Researcher: A cysteine lies at the site we are aiming for, where a strand runs into a short loop. The target is PTS sugar transporter subunit IIB, and the binder is a helical minibinder of 71 residues.

The target sequence is: MMNIVLACQYGASTDLLAVKMQEAAKRLQLDAVINAYSFTRLEQVVDAADLVLLGPQIRFKKKTLQEQFKDRNVEIMVVNTVDYGMLNGEKVLLDAIAEIQKKENRNSH

The starting binder is: DDLLDEDEREFERELEELARDASDRMRRFAPIFARLAREYVRRNNVDRRSYFRKFIPDLRDFFRVIEEEEQ

Co-folded model of the target and the binder:
């Protein structure tokens, strides 16, 4: 089961994206769980996450969060702005899964 | 209830004001967020007023990102 964490500042619109992603996972029969959190709560959840997705509103935090969690087994990625605006949960989900697969391939070395 | 949902009507007014001064992309996105936000509030046990009130600054920040990319 893939655990995808969606991080935000306010949480309002990311809740909508998480719902759309979860609906896509069910429709495509993908074993993924998506939960949205404030980025201030990432420390509490990052160890269980296969991928952290940042909402575009906090994309400037990517490098800081990558440094903060550099010793953890987690990848950090920013949601594409158009996909976010369209709330295209399927596209965001499929891109997230592809990134998780790339990470697993790198770690097998 | 359509007749007495003042929090939803206030949200829609604030969203329309935000979108009125926005780029074509922002105006395209705003109705999607509005519809889905209303559906979310109806389907989930959330405080409607609290949820809508934090939604507007969240969207404003998103529109700022769009403006930065369009430069």
């Amino acid at each position: 089961m893939m655990n995808i964490v969606l991080a935000c500042q306010y949480g309002a619109s990311t809740d909508l994206l998480a719902v759309k992603m979860q609906e896509a996972a069910k429709r495509l029969q993908l074993d993924a769980v998506i939960n949205a959190y404030s980025f201030t709560r990432l420390e509490q959840v990052v160890d269980a996450a296969d991928l952290v997705l940042l909402g575009p509103q906090i994309r400037f935090k990517k490098k800081t969060l990558q440094e903060q969690f550099k010793d953890r087994n987690v990848e950090i990625m920013v949601v594409n702005t158009v996909d976010y605006g369209m709330l295209n949960g399927e596209k965001v989900l499929l891109d997230a899964i592809a990134e998780i697969q790339k990470k697993e391939n790198r770690n097998s070395h | 209830d359509d007749l007495l949902d003042e929090d939803e009507r206030e949200f829609e007014r604030e969203l329309e004001e935000l979108a009125r001064d926005a780029s074509d992309r922002m105006r395209r996105f705003a109705p999607i967020f509005a519809r889905l936000a209303r559906e979310y509030v109806r389907r989930n046990n959330v405080d409607r007023r609290s949820y809508f009130r934090k939604f507007i600054p969240d969207l404003r920040d998103f529109f700022r990102v769009i403006e930065e990319e369009e430069q």

Modeller: Every structure and outcome I describe is computed, and none is measured. The binder's second helix lies along target Asp15 to Val19 and Tyr84 to Leu87. Its third helix covers the loop after target Cys8 and reaches target Pro56, Gln57 and Arg59.

Researcher: The start is our current lead, and all edits are to the binder. What about leucine in place of Phe62, which rests on target Pro56, Gln57, Thr81, Tyr84 and Gly85?

Modeller: That mutant is predicted to bind worse. Leucine keeps only Gln57 and Tyr84, so it probably fills this broad hollow less well in these surroundings.

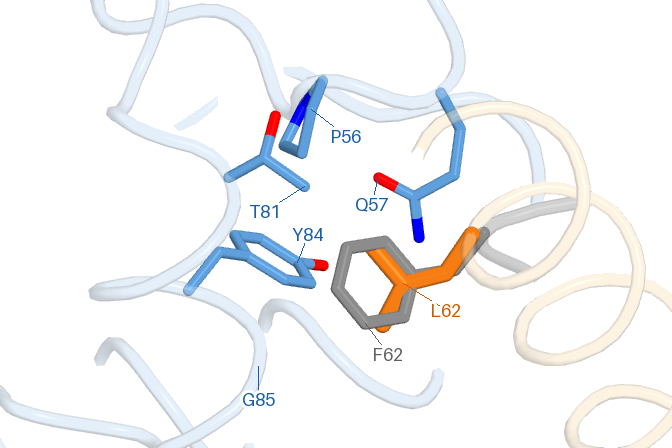
Leucine in place of Phe62 near target Pro56, Gln57, Thr81, Tyr84 and Gly85, with the old side chain gray, the new one orange and the target's residues blue. Only one of the repeated predictions is pictured each time, with dashes for its possible hydrogen bonds; the discussion ignores those that don't recur across predictions.

Researcher: And alanine in place of Pro57, which leans on target Tyr10?

Modeller: Computed binding goes down. Alanine still touches Tyr10, but binder Asp58 loses a hydrogen bond to target Gln57. Proline may help position its neighbour.

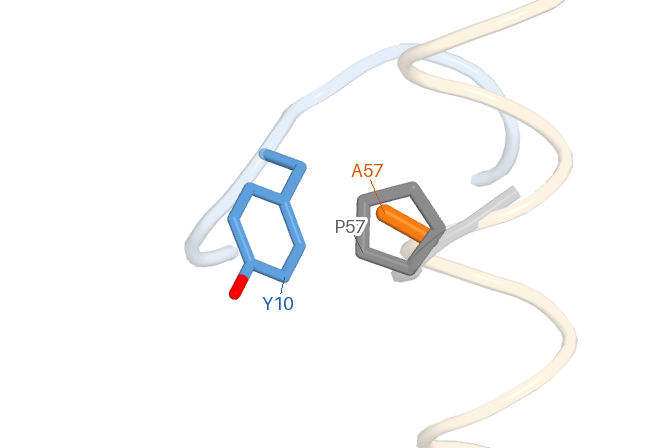
Alanine in place of Pro57, beside target Tyr10.

Researcher: Take glycine in place of Pro31 with glutamate in place of Asp58. The proline has no steady contact, while the aspartate touches target Tyr10 and hydrogen-bonds to target Ser13 and Gln57.

Modeller: Computed binding goes up, and this becomes the current lead. Glu58 hydrogen-bonds to the target backbone from Tyr10 through Ser13, and to the Ser13 side chain. Such a loop, lined with backbone NH groups, is a natural cradle for a carboxylate. Gly31 makes no steady contact, but the pair arrives together, so neither can take the credit.

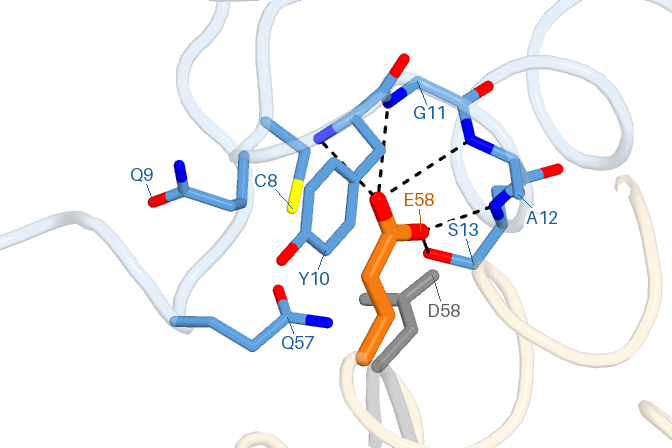
Glutamate in place of Asp58, with target Cys8 through Ser13 and Gln57.

Researcher: Consider phenylalanine in place of Arg25, lysine in place of Arg28, leucine in place of Phe33 and histidine in place of Tyr40. The arginines graze target Val82 and Met86. Phe33 meets target Ser13, Tyr84, Gly85 and Leu87, and Tyr40 meets target Asp15, Leu16 and Val19.

Modeller: This mutant is predicted to bind far worse. Leu33 retains only Leu87, His40 loses Val19 and the hydrogen bond to Asp15, and the other two find no steady partner. Shrinking the aromatics is a plausible cause, though neither edit is isolated.

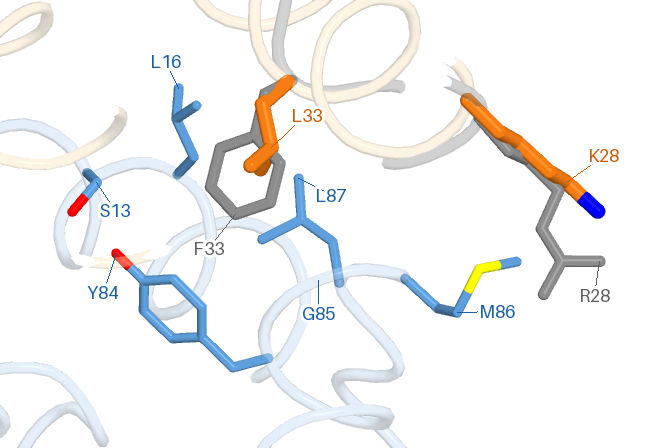
Leucine in place of Phe33 and lysine in place of Arg28, with target Ser13, Leu16 and Tyr84 through Leu87.

Researcher: What does glutamate in place of Lys54 do? The lysine lies against target Tyr10.

Modeller: Predicted binding stays about the same. Glutamate lies against Tyr10 too, which suggests that charge matters little here.

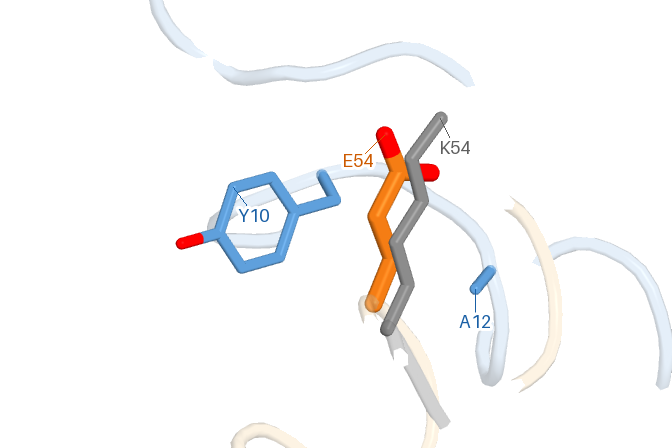
Glutamate in place of Lys54, near target Tyr10 and Ala12.

Researcher: How about leucine in place of Phe29, which covers target Gly85 and Met86?

Modeller: There is little change in computed binding. Leucine keeps Gly85 and lets go of Met86, and binder Ile32 and Leu36 lose nearby contacts, although Leu36 gains target Lys20. This edge seems tolerant.

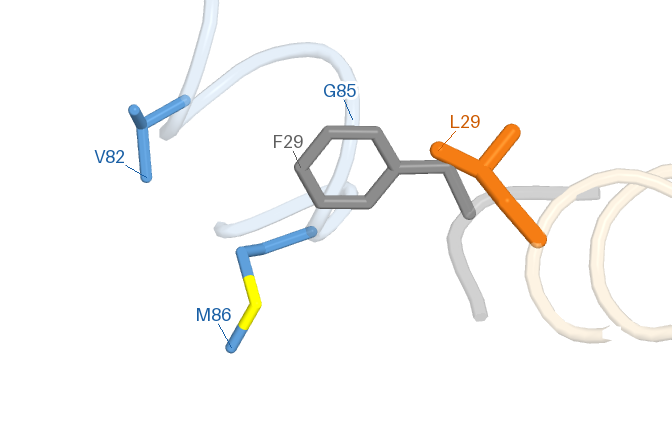
Leucine in place of Phe29, near target Val82, Gly85 and Met86.

Researcher: Suppose we put phenylalanine in place of Tyr51 and tyrosine in place of Phe55. Tyr51 hydrogen-bonds to the backbone of target Ala12, and Phe55 touches target Ala12, Ser13 and Leu16.

Modeller: The pair is predicted to bind worse. Phe51 stays on Ala12 without the hydrogen bond, and Tyr55 holds only Leu16. Either the removed hydroxyl or the added one could be responsible.

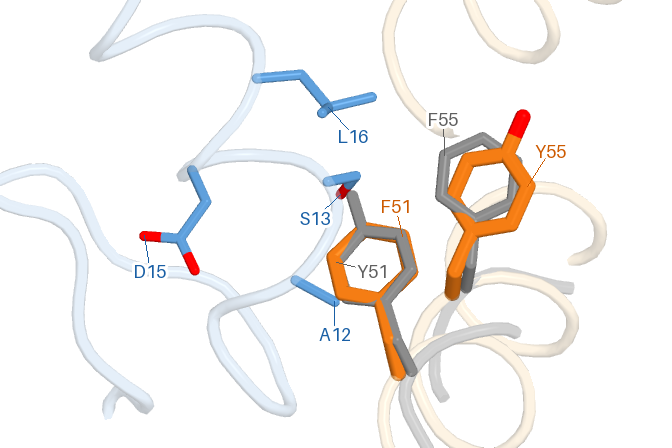
Tyrosine in place of Phe55 and phenylalanine in place of Tyr51, with target Ala12, Ser13, Asp15 and Leu16.

Researcher: Another mutant has methionine in place of Arg28, methionine in place of Glu58, isoleucine in place of Val65 and valine in place of Ile66. Glu58 sits in the loop, Val65 rests on target Pro56, and Arg28 and Ile66 brush target Met86 and Thr81.

Modeller: Down goes computed binding. Met28 settles on Met86 and Ile65 adds target Gln57 and Arg59, but Met58 makes none of the loop hydrogen bonds. Their loss probably outweighs the added packing.

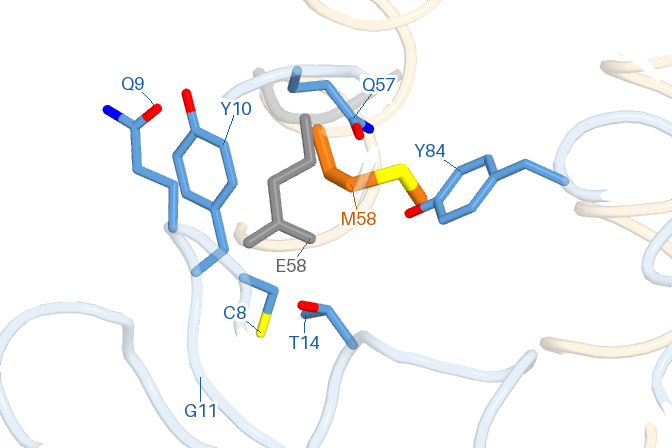
Methionine in place of Glu58, with target Cys8 through Gly11, Thr14, Gln57 and Tyr84.

Researcher: What of arginine in place of Leu36, isoleucine in place of Phe55, glycine in place of Phe62 and tryptophan in place of Glu68? Leu36 touches target Leu87, the phenylalanines sit by target Ala12 and Tyr84, and Glu68 forms a salt bridge with target Arg59.

Modeller: It is predicted to bind far worse, with no reliable placement from which to read contacts. Glycine would empty the hollow and arginine would put charge against a greasy patch, but the blame cannot be divided.

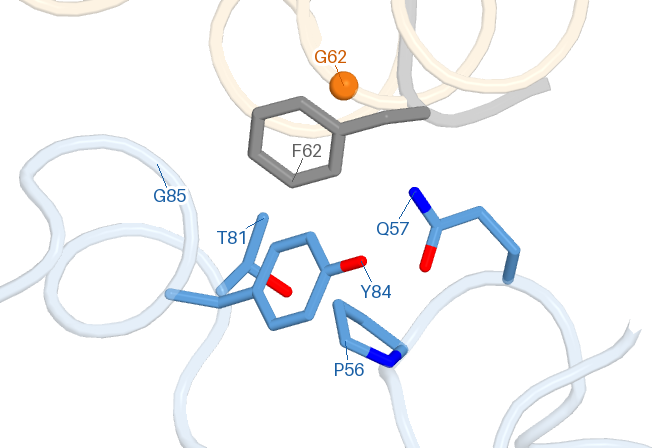
Glycine in place of Phe62, with target Pro56, Gln57, Thr81, Tyr84 and Gly85.

Researcher: And threonine in place of Phe29 with isoleucine in place of Lys54? The old residues touch target Gly85 and Met86, and target Tyr10, respectively.

Modeller: Computed binding holds roughly level. Thr29 gives up Met86 but hydrogen-bonds to the Gly85 backbone, and Ile54 touches Tyr10 and target Ala12. Both positions again look permissive.

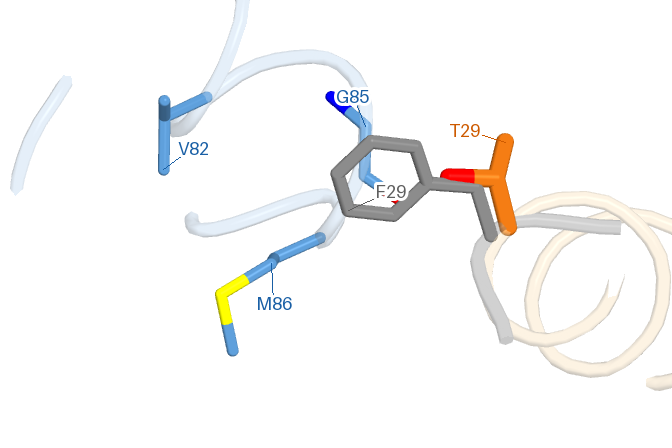
Threonine in place of Phe29, near target Val82, Gly85 and Met86.

Researcher: Now threonine in place of Phe55 and isoleucine in place of Glu58, the residues lying on target Ala12, Ser13 and Leu16 and bonding into the loop.

Modeller: Predicted binding falls steeply, and the binder's position becomes uncertain. Isoleucine's side chain cannot accept hydrogen bonds from the loop, a likely cause, though threonine may contribute.

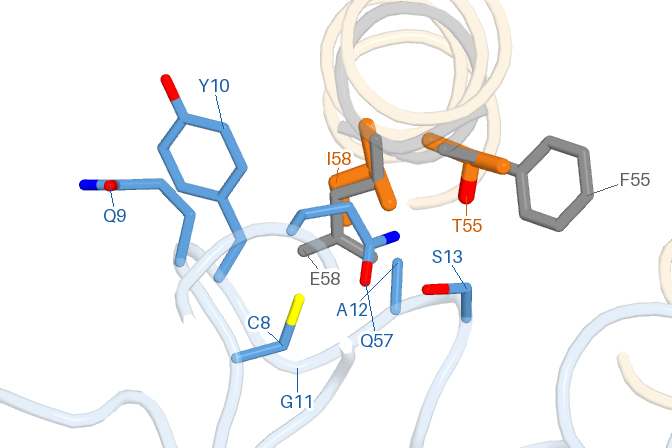
Isoleucine in place of Glu58 and threonine in place of Phe55, overlaid on the current lead's pose, with target Cys8 through Ser13 and Gln57.

Researcher: What happens with aspartate in place of Glu58 alone, given the glutamate's bonds from target Tyr10 through Ser13?

Modeller: The mutant is predicted to bind about as well as the current lead. Aspartate reaches less of the loop but bonds to Ser13 and target Gln57. So the carboxylate seems to matter more than its reach, and Gly31 may have had a share in the earlier gain.

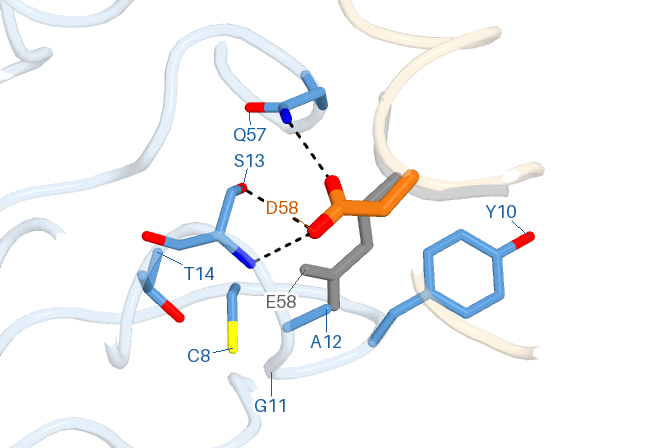
Aspartate in place of Glu58, with target Cys8, Tyr10 through Thr14 and Gln57.

Researcher: Take methionine in place of Phe55 and tryptophan in place of Phe62, the rings by target Leu16 and in the hollow at target Tyr84.

Modeller: Computed binding drops a long way. Met55 keeps the same partners, and Trp62 loses target Pro56 but hydrogen-bonds to the backbone of target Thr81. These contacts do not explain so large a fall.

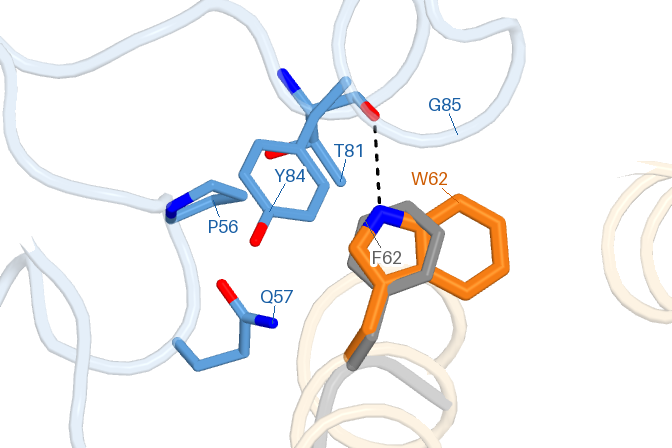
Tryptophan in place of Phe62, with target Pro56, Gln57, Thr81, Tyr84 and Gly85.

Researcher: And tyrosine in place of Phe55 by itself, where the ring touches target Ala12, Ser13 and Leu16?

Modeller: That is predicted to bind far worse. Only Ser13 stays in contact, so the hydroxyl may be too bulky or too polar for this spot.

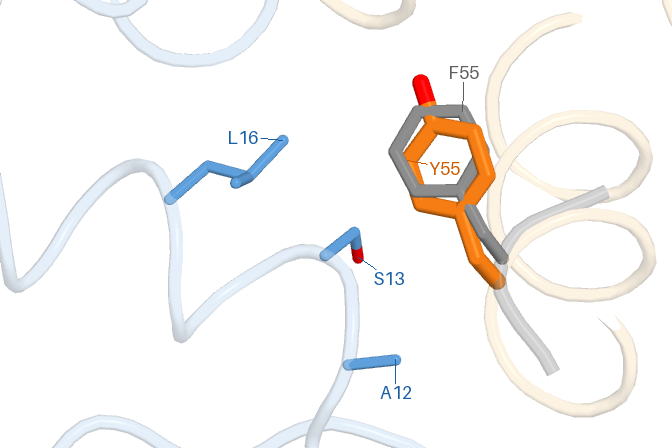
Tyrosine in place of Phe55, with target Ala12, Ser13 and Leu16.

Researcher: Asparagine in place of Phe55, against those same residues?

Modeller: Computed binding goes down. Asparagine touches just Ala12, and binder Glu68 loses its salt bridge to target Arg59. A polar amide probably suits this largely nonpolar patch poorly.

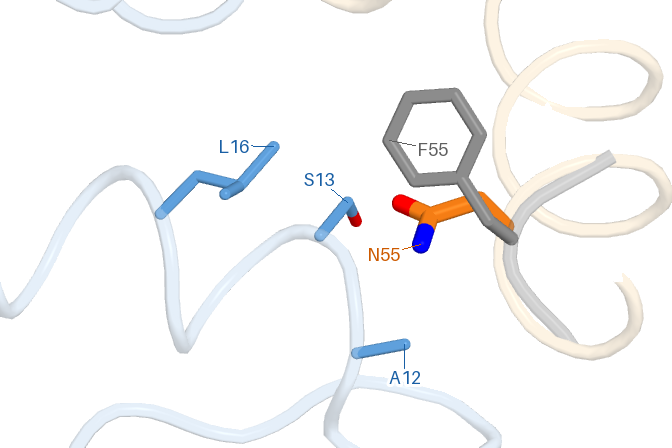
Asparagine in place of Phe55, with target Ala12, Ser13 and Leu16.

Researcher: Valine in place of Phe55, again on that patch?

Modeller: This one is predicted to bind better and becomes the current lead. Valine also touches just Ala12, while binder Leu36 gains target Lys20. Contacts alone don't account for the gain, but a compact, nonpolar side chain may let the helices settle more comfortably.

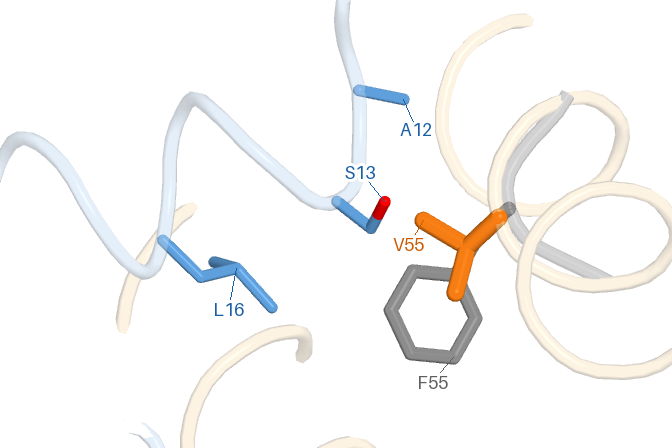
Valine in place of Phe55, with target Ala12, Ser13 and Leu16.

Researcher: What about valine in place of Glu58? The glutamate now touches target Cys8 as well as bonding to the loop.

Modeller: Computed binding goes down sharply. The binder adopts a different pose, with Val58 just skimming target Leu28, Glu90 and Leu94. This single edit suggests that the carboxylate anchors the binder at the site.

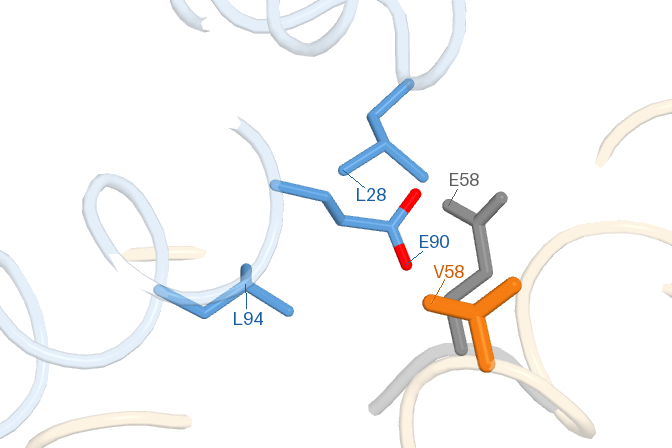
Valine in place of Glu58, with the current lead overlaid on the mutant's pose, near target Leu28, Glu90 and Leu94.

Researcher: Consider tryptophan in place of Phe29, phenylalanine in place of Tyr51, glutamate in place of Asp61 and leucine in place of Phe62. In that order, the old residues touch target Gly85 and Met86, target Ala12, target Gln57, and the hollow at target Tyr84.

Modeller: Computed binding goes up, so all of these carry forward into the current lead. Trp29 adds target Thr81 and Val82, Phe51 trades its hydrogen bond for packing on target Asp15 and Leu16, and Glu61 stays on Gln57. Leu62 again holds only Gln57 and Tyr84. It lowered predicted binding on its own, so perhaps Trp29 compensates near Thr81, but no edit here is isolated.

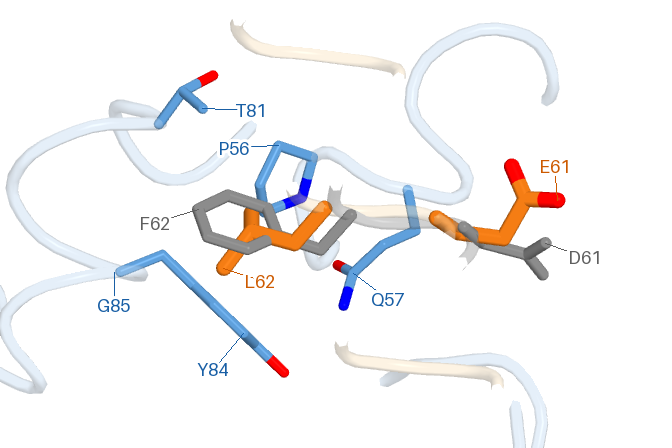
Leucine in place of Phe62 and glutamate in place of Asp61, with target Pro56, Gln57, Thr81, Tyr84 and Gly85.

Researcher: And glutamate in place of Lys54 in this setting, where lysine touches target Tyr10 and Ala12?

Modeller: Predicted binding is essentially unchanged, so lysine stays. Glutamate keeps Tyr10, and binder Val55 regains the Ala12 contact it lost in the previous mutant. Charge again seems unimportant here.

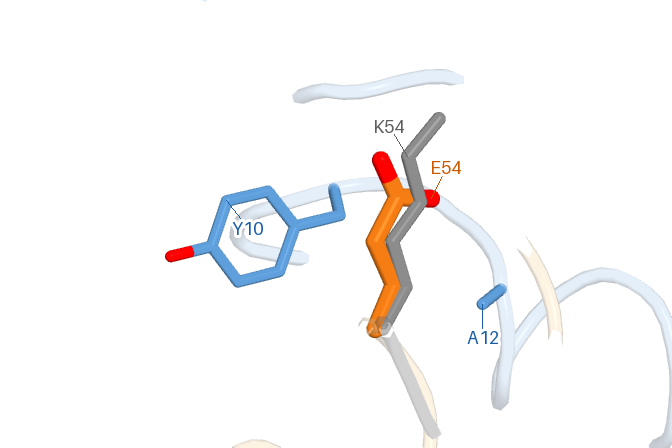
Glutamate in place of Lys54, beside target Tyr10 and Ala12.

Researcher: Which design comes out best overall?

Modeller: The current lead, carrying Trp29, Gly31, Phe51, Val55, Glu58, Glu61 and Leu62. It is predicted to bind far better than the start, with a confidently modelled interface.

Its sequence is: DDLLDEDEREFERELEELARDASDRMRRWAGIFARLAREYVRRNNVDRRSFFRKVIPELRELFRVIEEEEQ

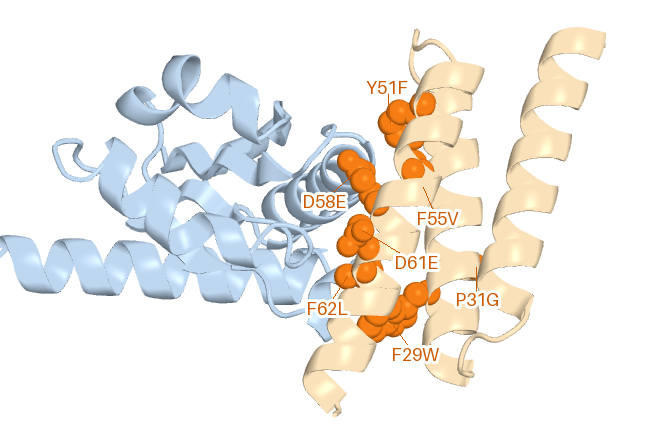
The whole final complex, with the target pale blue, the binder pale orange and the side chains that differ from the start as orange spheres.

Researcher: So what does this target want from a binder?

Modeller: Above all, the predictions favor a carboxylate at binder position 58, facing the loop from target Tyr10 to Ser13, with proline just before it. Around it they favor nonpolar packing: Phe33 and Leu36 by target Leu87, Tyr40 and Phe51 by target Leu16, and a compact valine at 55. The hollow at target Tyr84 prefers phenylalanine at 62, though leucine serves in the combination that includes Trp29. Binder Glu68 and Glu69 pair with target Arg59, although neither is tested alone. Position 54 is forgiving, and 29 tolerates smaller residues. The predictions argue against a nonpolar side chain at 58, against tyrosine or asparagine at 55 and, less certainly, against shrinking the aromatics at 33 and 40.